The target is HNH endonuclease from Caloramator; the sequence shown may be one domain of it.

Target sequence: MFIDPKFKIALKCKECGKFKVFDIDLFKEKLGSFHCDCKNNILNYGIKGANIILEADCVFCNKKHRLKFKVRDIIEKPLKIINCPFTDFEIIFAGKNNSVDDIISKYESDMIELLKLLGFDIQVNLRRF

Starting binder, a minibinder of 80 residues: VSRKVLRRLRNWLESNRDRFTPSQFRAILRVIYRVFRQRGESGSARRAFLKAMKRALRKFFSDPSVFEELIELFDALIEQ

Modelled complex:
């Protein structure tokens, strides 16, 4: 049985406010650097032994977090949710195909619902919040 | 959910928009969102969650007096 080293990783860009989704294949690239369309570097990763090290811009605390996980904990699960160590809010979603896309859709749908309940214009406020 | 509480939340957000960076304001909205999601939980679970959220806000922001009304609104929001 083969371990599939491919997964998606998603986080929100603090500059433009949109979720960005990146494809990672650990058999092809053992390190990588990802940028938002706005040129902000939002995620770096590297493999060291059995561990993956993530360096990510945090949309909540506005700091870069250096986070270490076992590679197995990411590639063998359908979804891994990674929290900001300072605020405990969810900042990074890593997982197989639909799992990441599904949780992003739910979070965006929930935010739209909240903005409507508060009476804000969705189009004007969605990118800012 | 009480329209009065929602209107007070909106007014607080509008009145304080200029006091925060965009990153801080997104954090405030995520706190409000998580408090909103905790409606319907048991009383002890809600109180523990609310305590944790109040602590997170205080860690983020150096002036707690700005958040006193927001914290009171969290109590009201969870009660609904």
């Amino acid at each position: 049985m083969f371990i599939d080293p491919k997964f998606k990783i998603a986080l929100k860009c603090k500059e433009c406010g949109k979720f960005k989704v990146f494809d990672i294949d650990l058999f092809k690239e053992k390190l990588g650097s990802f940028h938002c369309d706005c040129k902000n570097n939002i995620l770096n990763y590297g493999i060291k032994g059995a561990n993956i090290i993530l360096e990510a811009d945090c949309v909540f605390c506005n700091k870069k977090h250096r986070l270490k996980f076992k590679v197995r904990d990411i590639i063998e699960k359908p979804l891994k949710i990674i929290n900001c160590p300072f605020t405990d809010f969810e900042i990074i979603f890593a997982g197989k195909n639909n799992s990441v896309d599904d949780i992003i859709s739910k979070y965006e749908s929930d935010m739209i619902e909240l903005l409507k309940l508060l009476g804000f214009d969705i189009q004007v406020n969605l990118r800012r919040f | 959910v009480s329209r009065k509480v929602l209107r007070r939340l909106r007014n607080w957000l509008e009145s304080n928009r200029d006091r925060f960076t965009p990153s801080q304001f997104r954090a405030i909205l995520r706190v409000i969102y998580r408090v909103f999601r905790q409606r319907g939980e048991s009383g002890s679970a809600r109180r523990a969650f609310l305590k944790a959220m109040k602590r997170a806000l205080r860690k983020f922001f150096s002036d707690p007096s700005v958040f006193e009304e927001l914290i009171e609104l969290f109590d009201a929001l969870i009660e609904q």

Every structure, contact and change in binding described here is the output of a structure prediction model; none of it has been measured in an assay.

## Trial 1: K59L

K59, on the binder's helix 3, is replaced by leucine. The mutation is expected to reduce affinity, and the starting design remains the best design so far. The lysine rests against the target's F86, whereas the model cannot place L59 in any contact with confidence. Leucine is shorter and uncharged, so the site may favor a long, positively charged side chain.

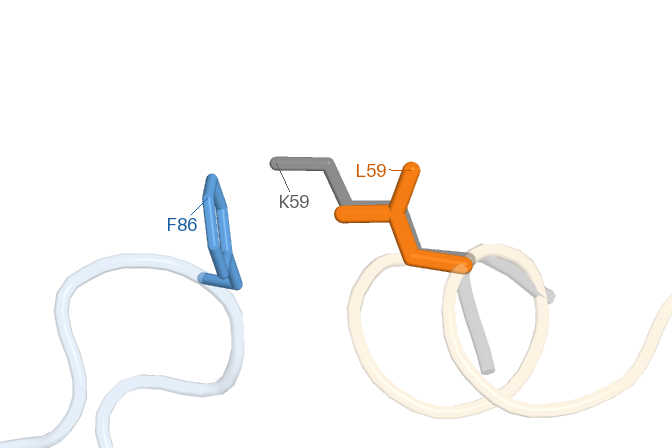
Close-up of K59L beside the target's F86, with the old side chain in gray, the new one in orange and the target residue in blue. Here and below, any dashes link polar atoms that lie close in one sampled model; a bond that most other predictions lack is treated as absent in the text.

## Trial 2: K59W + F60Y

Two neighbors on helix 3 change together, K59 to tryptophan and F60 to tyrosine. The pair scores below the best design so far, which is kept. Before the change, K59 lies on target F86, and the binder's F60 packs against target F60, C61 and T87. Neither new side chain has a confidently predicted contact. Tryptophan removes the positive charge at 59, which may contribute, but the trial cannot separate the two mutations.

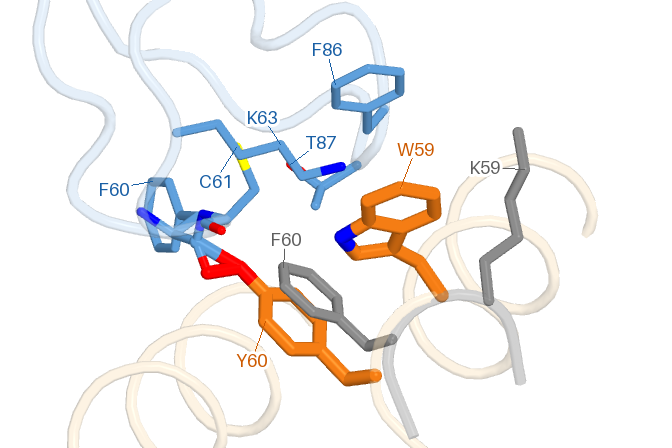
Close-up of K59W and F60Y, with the target's F60, C61, K63, F86 and T87.

## Trial 3: R26Y

R26, on helix 2, becomes tyrosine. Computed binding goes up, and Y26 is carried forward. The arginine's side chain hydrogen-bonds to the backbone of target K14 and packs on V59 and F129. Tyrosine gives up those contacts and lies against target K12 and F60 instead. An aromatic ring probably suits this mixed surface, where it can stack on F60 and cover the aliphatic part of K12, without adding a positive charge beside a lysine.

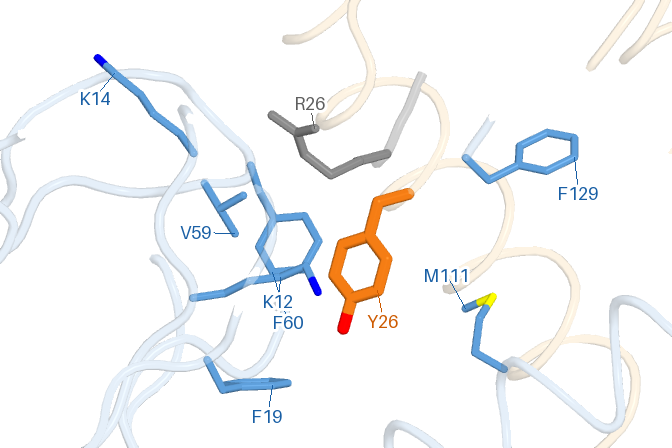
Close-up of R26Y, with the target's K12, K14, F19, V59, F60, M111 and F129.

## Trial 4: L9A + R10L

On helix 1, L9 is cut back to alanine and R10 becomes leucine. The pair scores far below the best design so far, which stands. L9 packs on target L118; R10 packs on target F120 and hydrogen-bonds through its side chain to the backbone of L118. Both replacements lack confident contacts. The likely cost is a loss of greasy surface at 9 and of hydrogen-bonding ability at 10, in proportions this trial cannot reveal.

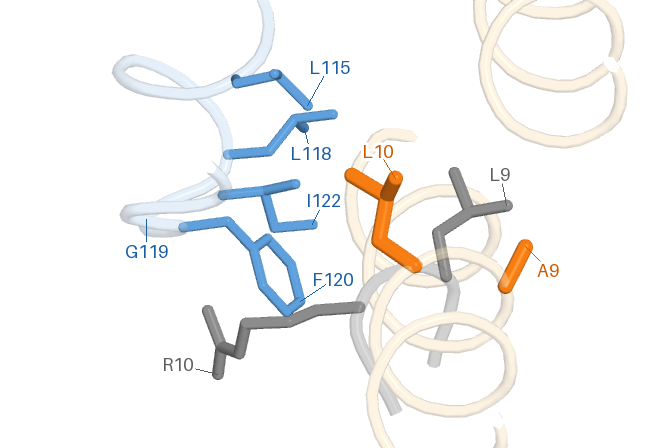
Close-up of L9A and R10L, with the target's L115, L118, G119, F120 and I122.

## Trial 5: A56V + F60L

Helix 3 takes two mutations, A56 to valine and F60 to leucine. Together they are expected to enhance affinity, and both are carried forward. A56 only grazes target T87, while V56 packs on T87 and F89. At 60, the phenylalanine's contacts with target F60 and T87 shrink to T87 alone. The extra hydrophobic surface of valine may account for the gain, though no trial tests it without F60L.

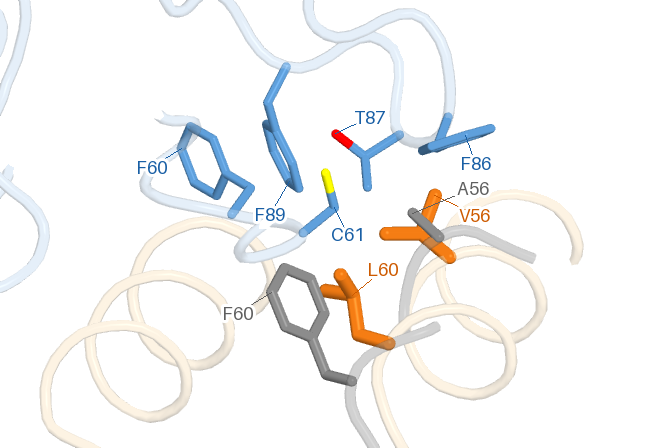
Close-up of A56V and F60L, with the target's F60, C61, F86, T87 and F89.

## Trial 6: R10Q + V56E

R10 on helix 1 becomes glutamine, and V56 on helix 3 becomes glutamate. Computed binding goes down, so neither is kept. Q10 still touches target G119 and F120 but loses the side-chain hydrogen bond to the backbone of L118. E56 trades target F89 for F86 while holding T87. A charged group replacing valine among these hydrophobic neighbors is a plausible burden, but the two effects remain entangled.

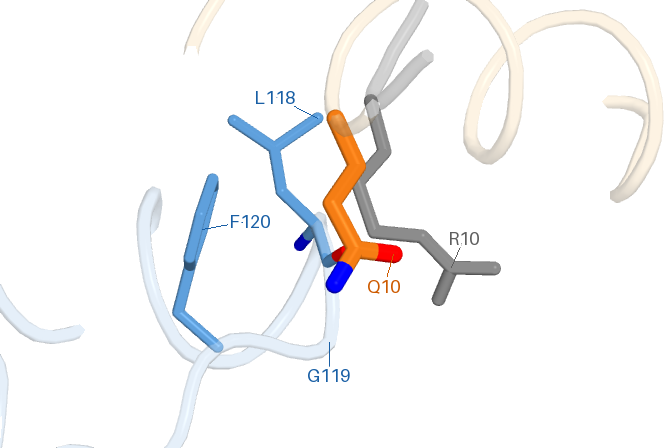
Close-up of R10Q, with the target's L118, G119 and F120.

## Trial 7: K59R

K59 is revisited, this time as arginine. The design scores above the best design so far and replaces it. The lysine has only a marginal contact with target F86; R59 packs on target C61, despite sitting near the like-charged K63. Elsewhere, the binder's S23 gains a side-chain hydrogen bond to the backbone of target K14, and Y26 moves from target F60 to F19. Arginine keeps the positive charge that leucine and tryptophan lack, and its larger, flatter end group may find more to pack against.

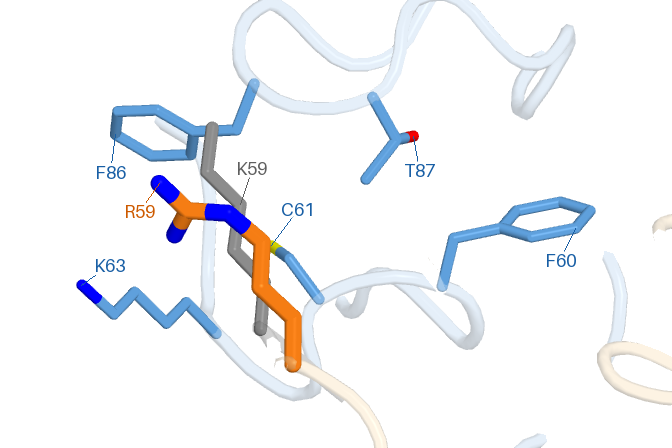
Close-up of K59R, the old binder laid onto the new pose, with the target's F60, C61, K63, F86 and T87.

## Trial 8: M53Q

M53, on helix 3, becomes glutamine. Computed binding is essentially unchanged, and methionine stays. M53 packs on target F89, while Q53 has no steady contact. Nearby losses and gains accompany the swap: S23 lets go of target K14, but R59 forms a side-chain hydrogen bond to the backbone of F86. These shifts may offset one another, and the methionine contact appears dispensable.

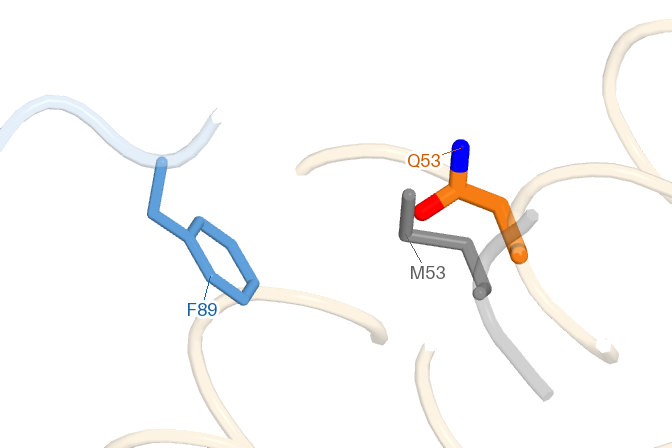
Close-up of M53Q beside the target's F89.

## Trial 9: R34N

R34, on helix 2, is shortened to asparagine. The mutation is expected to reduce affinity and is not carried forward. The arginine packs on target F89 and forms a salt bridge with E90; asparagine has only a glancing contact with F89. With neither the charge nor the length of arginine, it cannot replace that salt bridge, which is the simplest explanation for the drop.

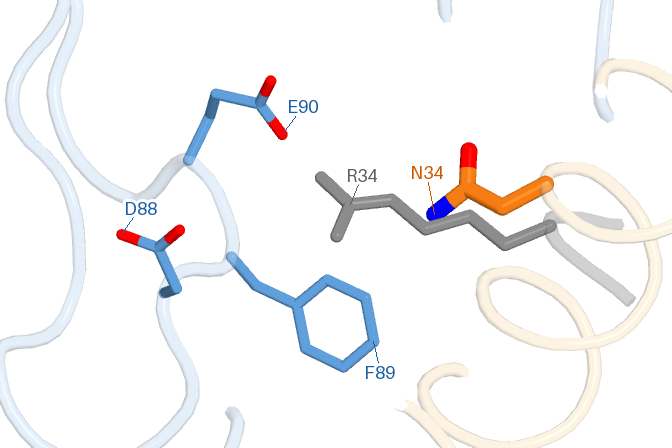
Close-up of R34N, with the target's D88, F89 and E90.

## Trial 10: E14I

On helix 1, E14 is exchanged for isoleucine. The result is level with the best design so far, which is retained. Both side chains pack on target F120. The hydrophobic residue brings no visible advantage, perhaps because the glutamate's carbon chain already covers the same ring.

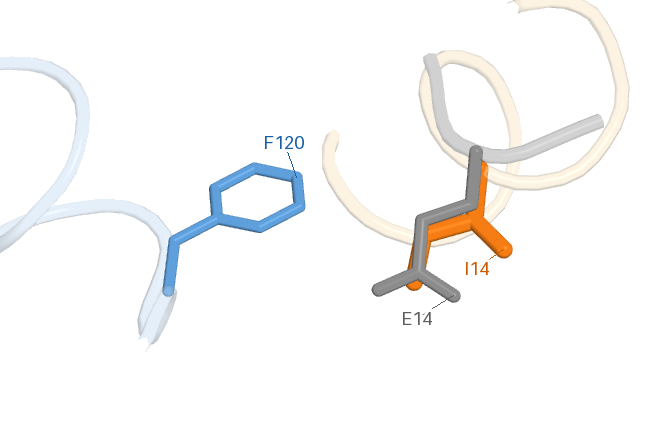
Close-up of E14I beside the target's F120.

## Trial 11: D18Y

D18, further along helix 1, becomes tyrosine. Predicted affinity barely moves, and the aspartate is kept. Neither residue makes a steady contact with the target, so even this large change in size and charge has little to act on. The position seems to lie outside the working interface.

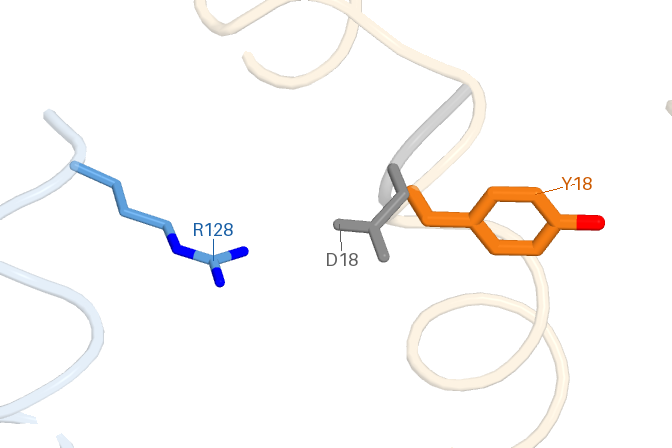
Close-up of D18Y, with the target's R128.

## Trial 12: L29Y

L29, on helix 2, is replaced by tyrosine. The variant scores below the best design so far, and leucine stays. L29 packs on target L114, L115 and F129. Y29 keeps all three, adds M111 and hydrogen-bonds through its side chain to the backbone of M111 and L115. The local contacts therefore do not explain the loss; the bulkier, more polar side chain may fit poorly in this hydrophobic area.

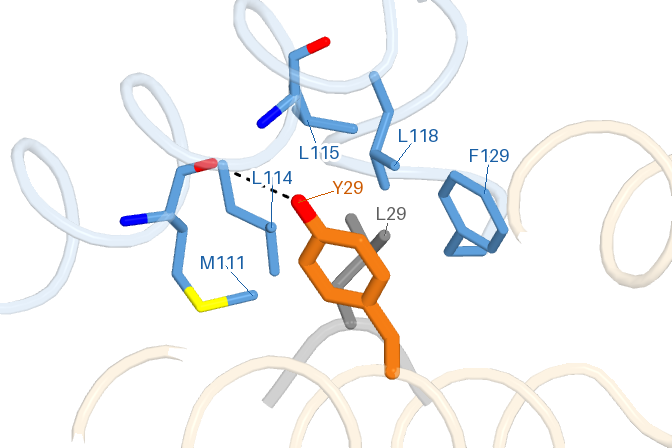
Close-up of L29Y, with the target's M111, L114, L115, L118 and F129.

## Trial 13: F36Y

F36, near the end of helix 2, becomes tyrosine. Computed binding holds steady, and the best design so far does not change. The phenylalanine packs on target L114, L117 and L118, of which tyrosine keeps only L117. Even so, the aromatic ring remains, and that may be enough to preserve the predicted affinity.

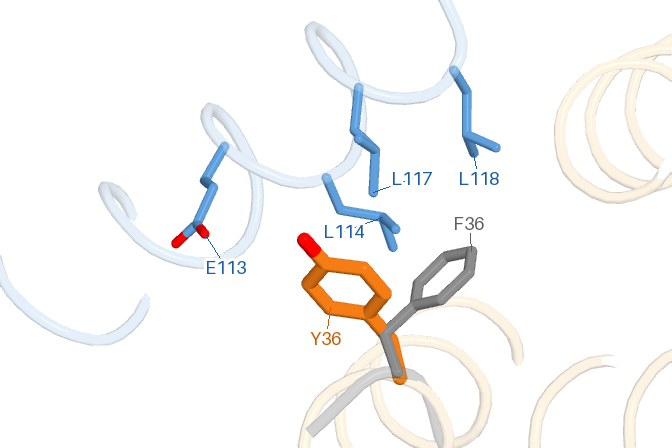
Close-up of F36Y, with the target's E113, L114, L117 and L118.

## Trial 14: F25Y

The same exchange is made at F25, at the start of helix 2. Again the outcome is about even, and phenylalanine is retained. Either ring packs on target F129. The added hydroxyl seems to be tolerated without earning anything.

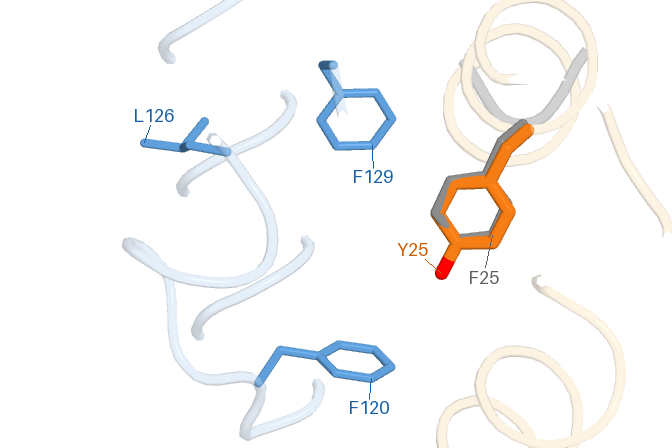
Close-up of F25Y, with the target's F120, L126 and F129.

## Trial 15: P22Q + Y26F

On helix 2, P22 becomes glutamine and Y26 becomes phenylalanine. The pair is expected to reduce affinity and is dropped. Q22 gains packing on target R128 and a side-chain hydrogen bond to the backbone of F129. F26 keeps K12 and exchanges F19 for V59, F60 and M111. These direct contacts look richer, so they do not explain the decline, although S23 loses its hydrogen bond to the backbone of target K14.

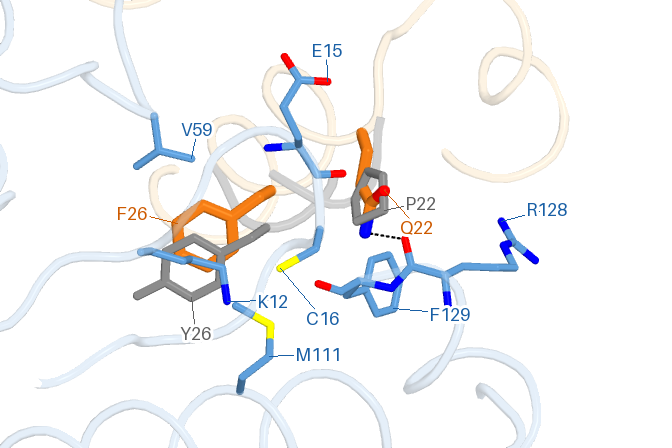
Close-up of P22Q and Y26F, with the target's K12, E15, C16, V59, M111, R128 and F129.

## Trial 16: R30F + L60W

R30 on helix 2 becomes phenylalanine, and L60 on helix 3 becomes tryptophan. Computed binding goes down, and both original residues stay. F30 keeps the arginine's packing on target F60, F89, Y107 and M111 but cannot form its salt bridge with E90. W60 gains a side-chain hydrogen bond to the backbone of target F60. The missing charge at 30 is a reasonable suspect, not an isolated cause.

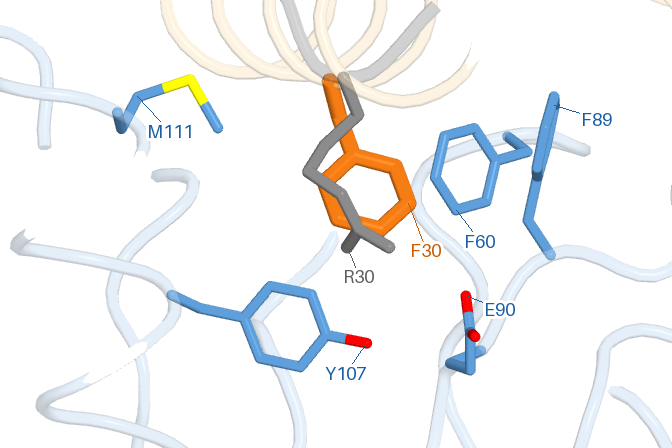
Close-up of R30F, with the target's F60, F89, E90, Y107 and M111.

## Trial 17: S23E + L29A

Helix 2 receives two mutations, S23 to glutamate and L29 to alanine. The design scores far below the best design so far, which is kept. E23 forms a salt bridge with target K12 but gives up serine's hydrogen bond to the backbone of K14. A29 retains only L114 of leucine's three contacts. The whole binder shifts, and L9 and F25 lose their packing. Lost hydrophobic bulk at 29 may contribute, but the pair cannot be untangled.

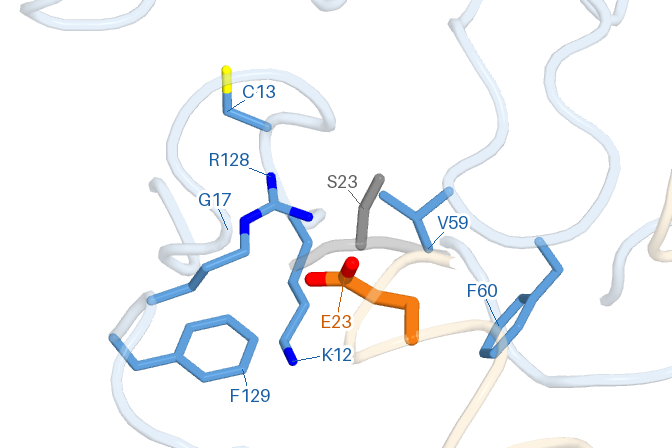
Close-up of S23E, with the target's K12, C13, G17, V59, F60, R128 and F129.

## Trial 18: F36H

F36 is tested again, now as histidine. The mutation is expected to reduce affinity, so phenylalanine remains. H36 packs only on target L117, the same contact that tyrosine keeps at no predicted cost, so contacts alone do not separate the two. Histidine's smaller, more polar ring is perhaps less at home among leucines.

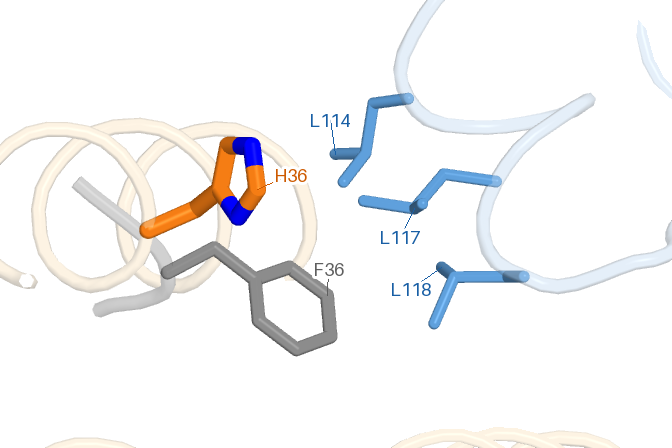
Close-up of F36H, with the target's L114, L117 and L118.

## Trial 19: R10K + Y33R

R10 on helix 1 becomes lysine, and Y33 on helix 2 becomes arginine. The pair scores above the best design so far and takes its place. K10 packs on target L118, G119 and F120, with a side-chain hydrogen bond to the backbone of G119. R33 keeps tyrosine's packing on D110, M111 and L114, and exchanges hydrogen bonds to D110 and E113 for a salt bridge with D110. Positive charge facing this acidic patch is a likely benefit, though the share due to each mutation is unknown.

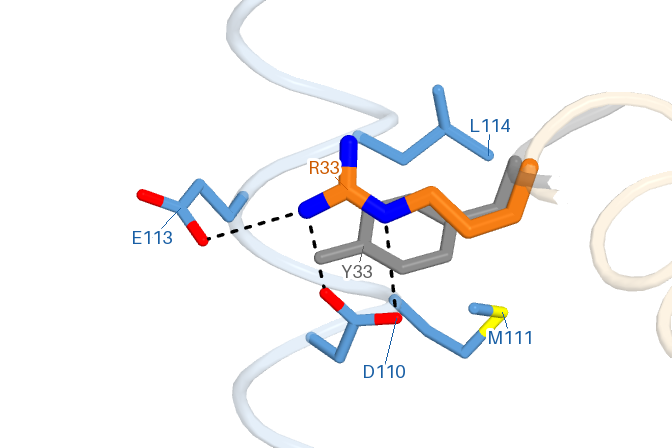
Close-up of Y33R, with the target's D110, M111, E113 and L114.

## The overall best design

The design from trial 19 is the overall best, with predicted affinity far above that of the starting binder. It carries R10K, R26Y, Y33R, A56V, K59R and F60L.

Final binder: VSRKVLRRLKNWLESNRDRFTPSQFYAILRVIRRVFRQRGESGSARRAFLKAMKRVLRRLFSDPSVFEELIELFDALIEQ

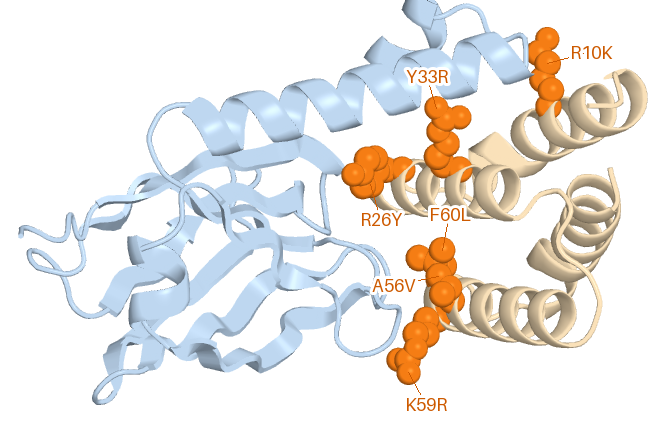
The whole final complex, with the target in pale blue, the binder in pale orange and the side chains that differ from the start as orange spheres.

## What this target wants from a binder

The predictions favor a hydrophobic core on helix 2, ringed by positive charge. L29 and F36 face the target's leucine-rich helices. Tyrosine at 29 lowers computed binding, and alanine there belongs to a pair that fails badly. Position 36 accepts phenylalanine or tyrosine but not histidine, and position 25 accepts either of those two aromatics. On helix 1, L9 meets target L118 and is best left large and greasy, though its loss was tested only alongside R10L.

Arginines suit the acidic spots: R34 and R30 at target E90, and R33 at D110. Only R34 is supported by a mutation tested alone. Position 59 favors arginine over lysine, and lysine over leucine. At position 26, tyrosine improves on arginine; phenylalanine fares worse, but only in company with P22Q. Position 10 seems to want a long, positively charged side chain, valine looks better than glutamate at 56, and leucine serves at 60, all judged from paired mutations.

What the predictions advise against is trimming the hydrophobic core, placing polar groups in it, or removing positive charge near E90. Positions 14, 18 and 53 tolerate the changes tried, so they offer room for other design needs.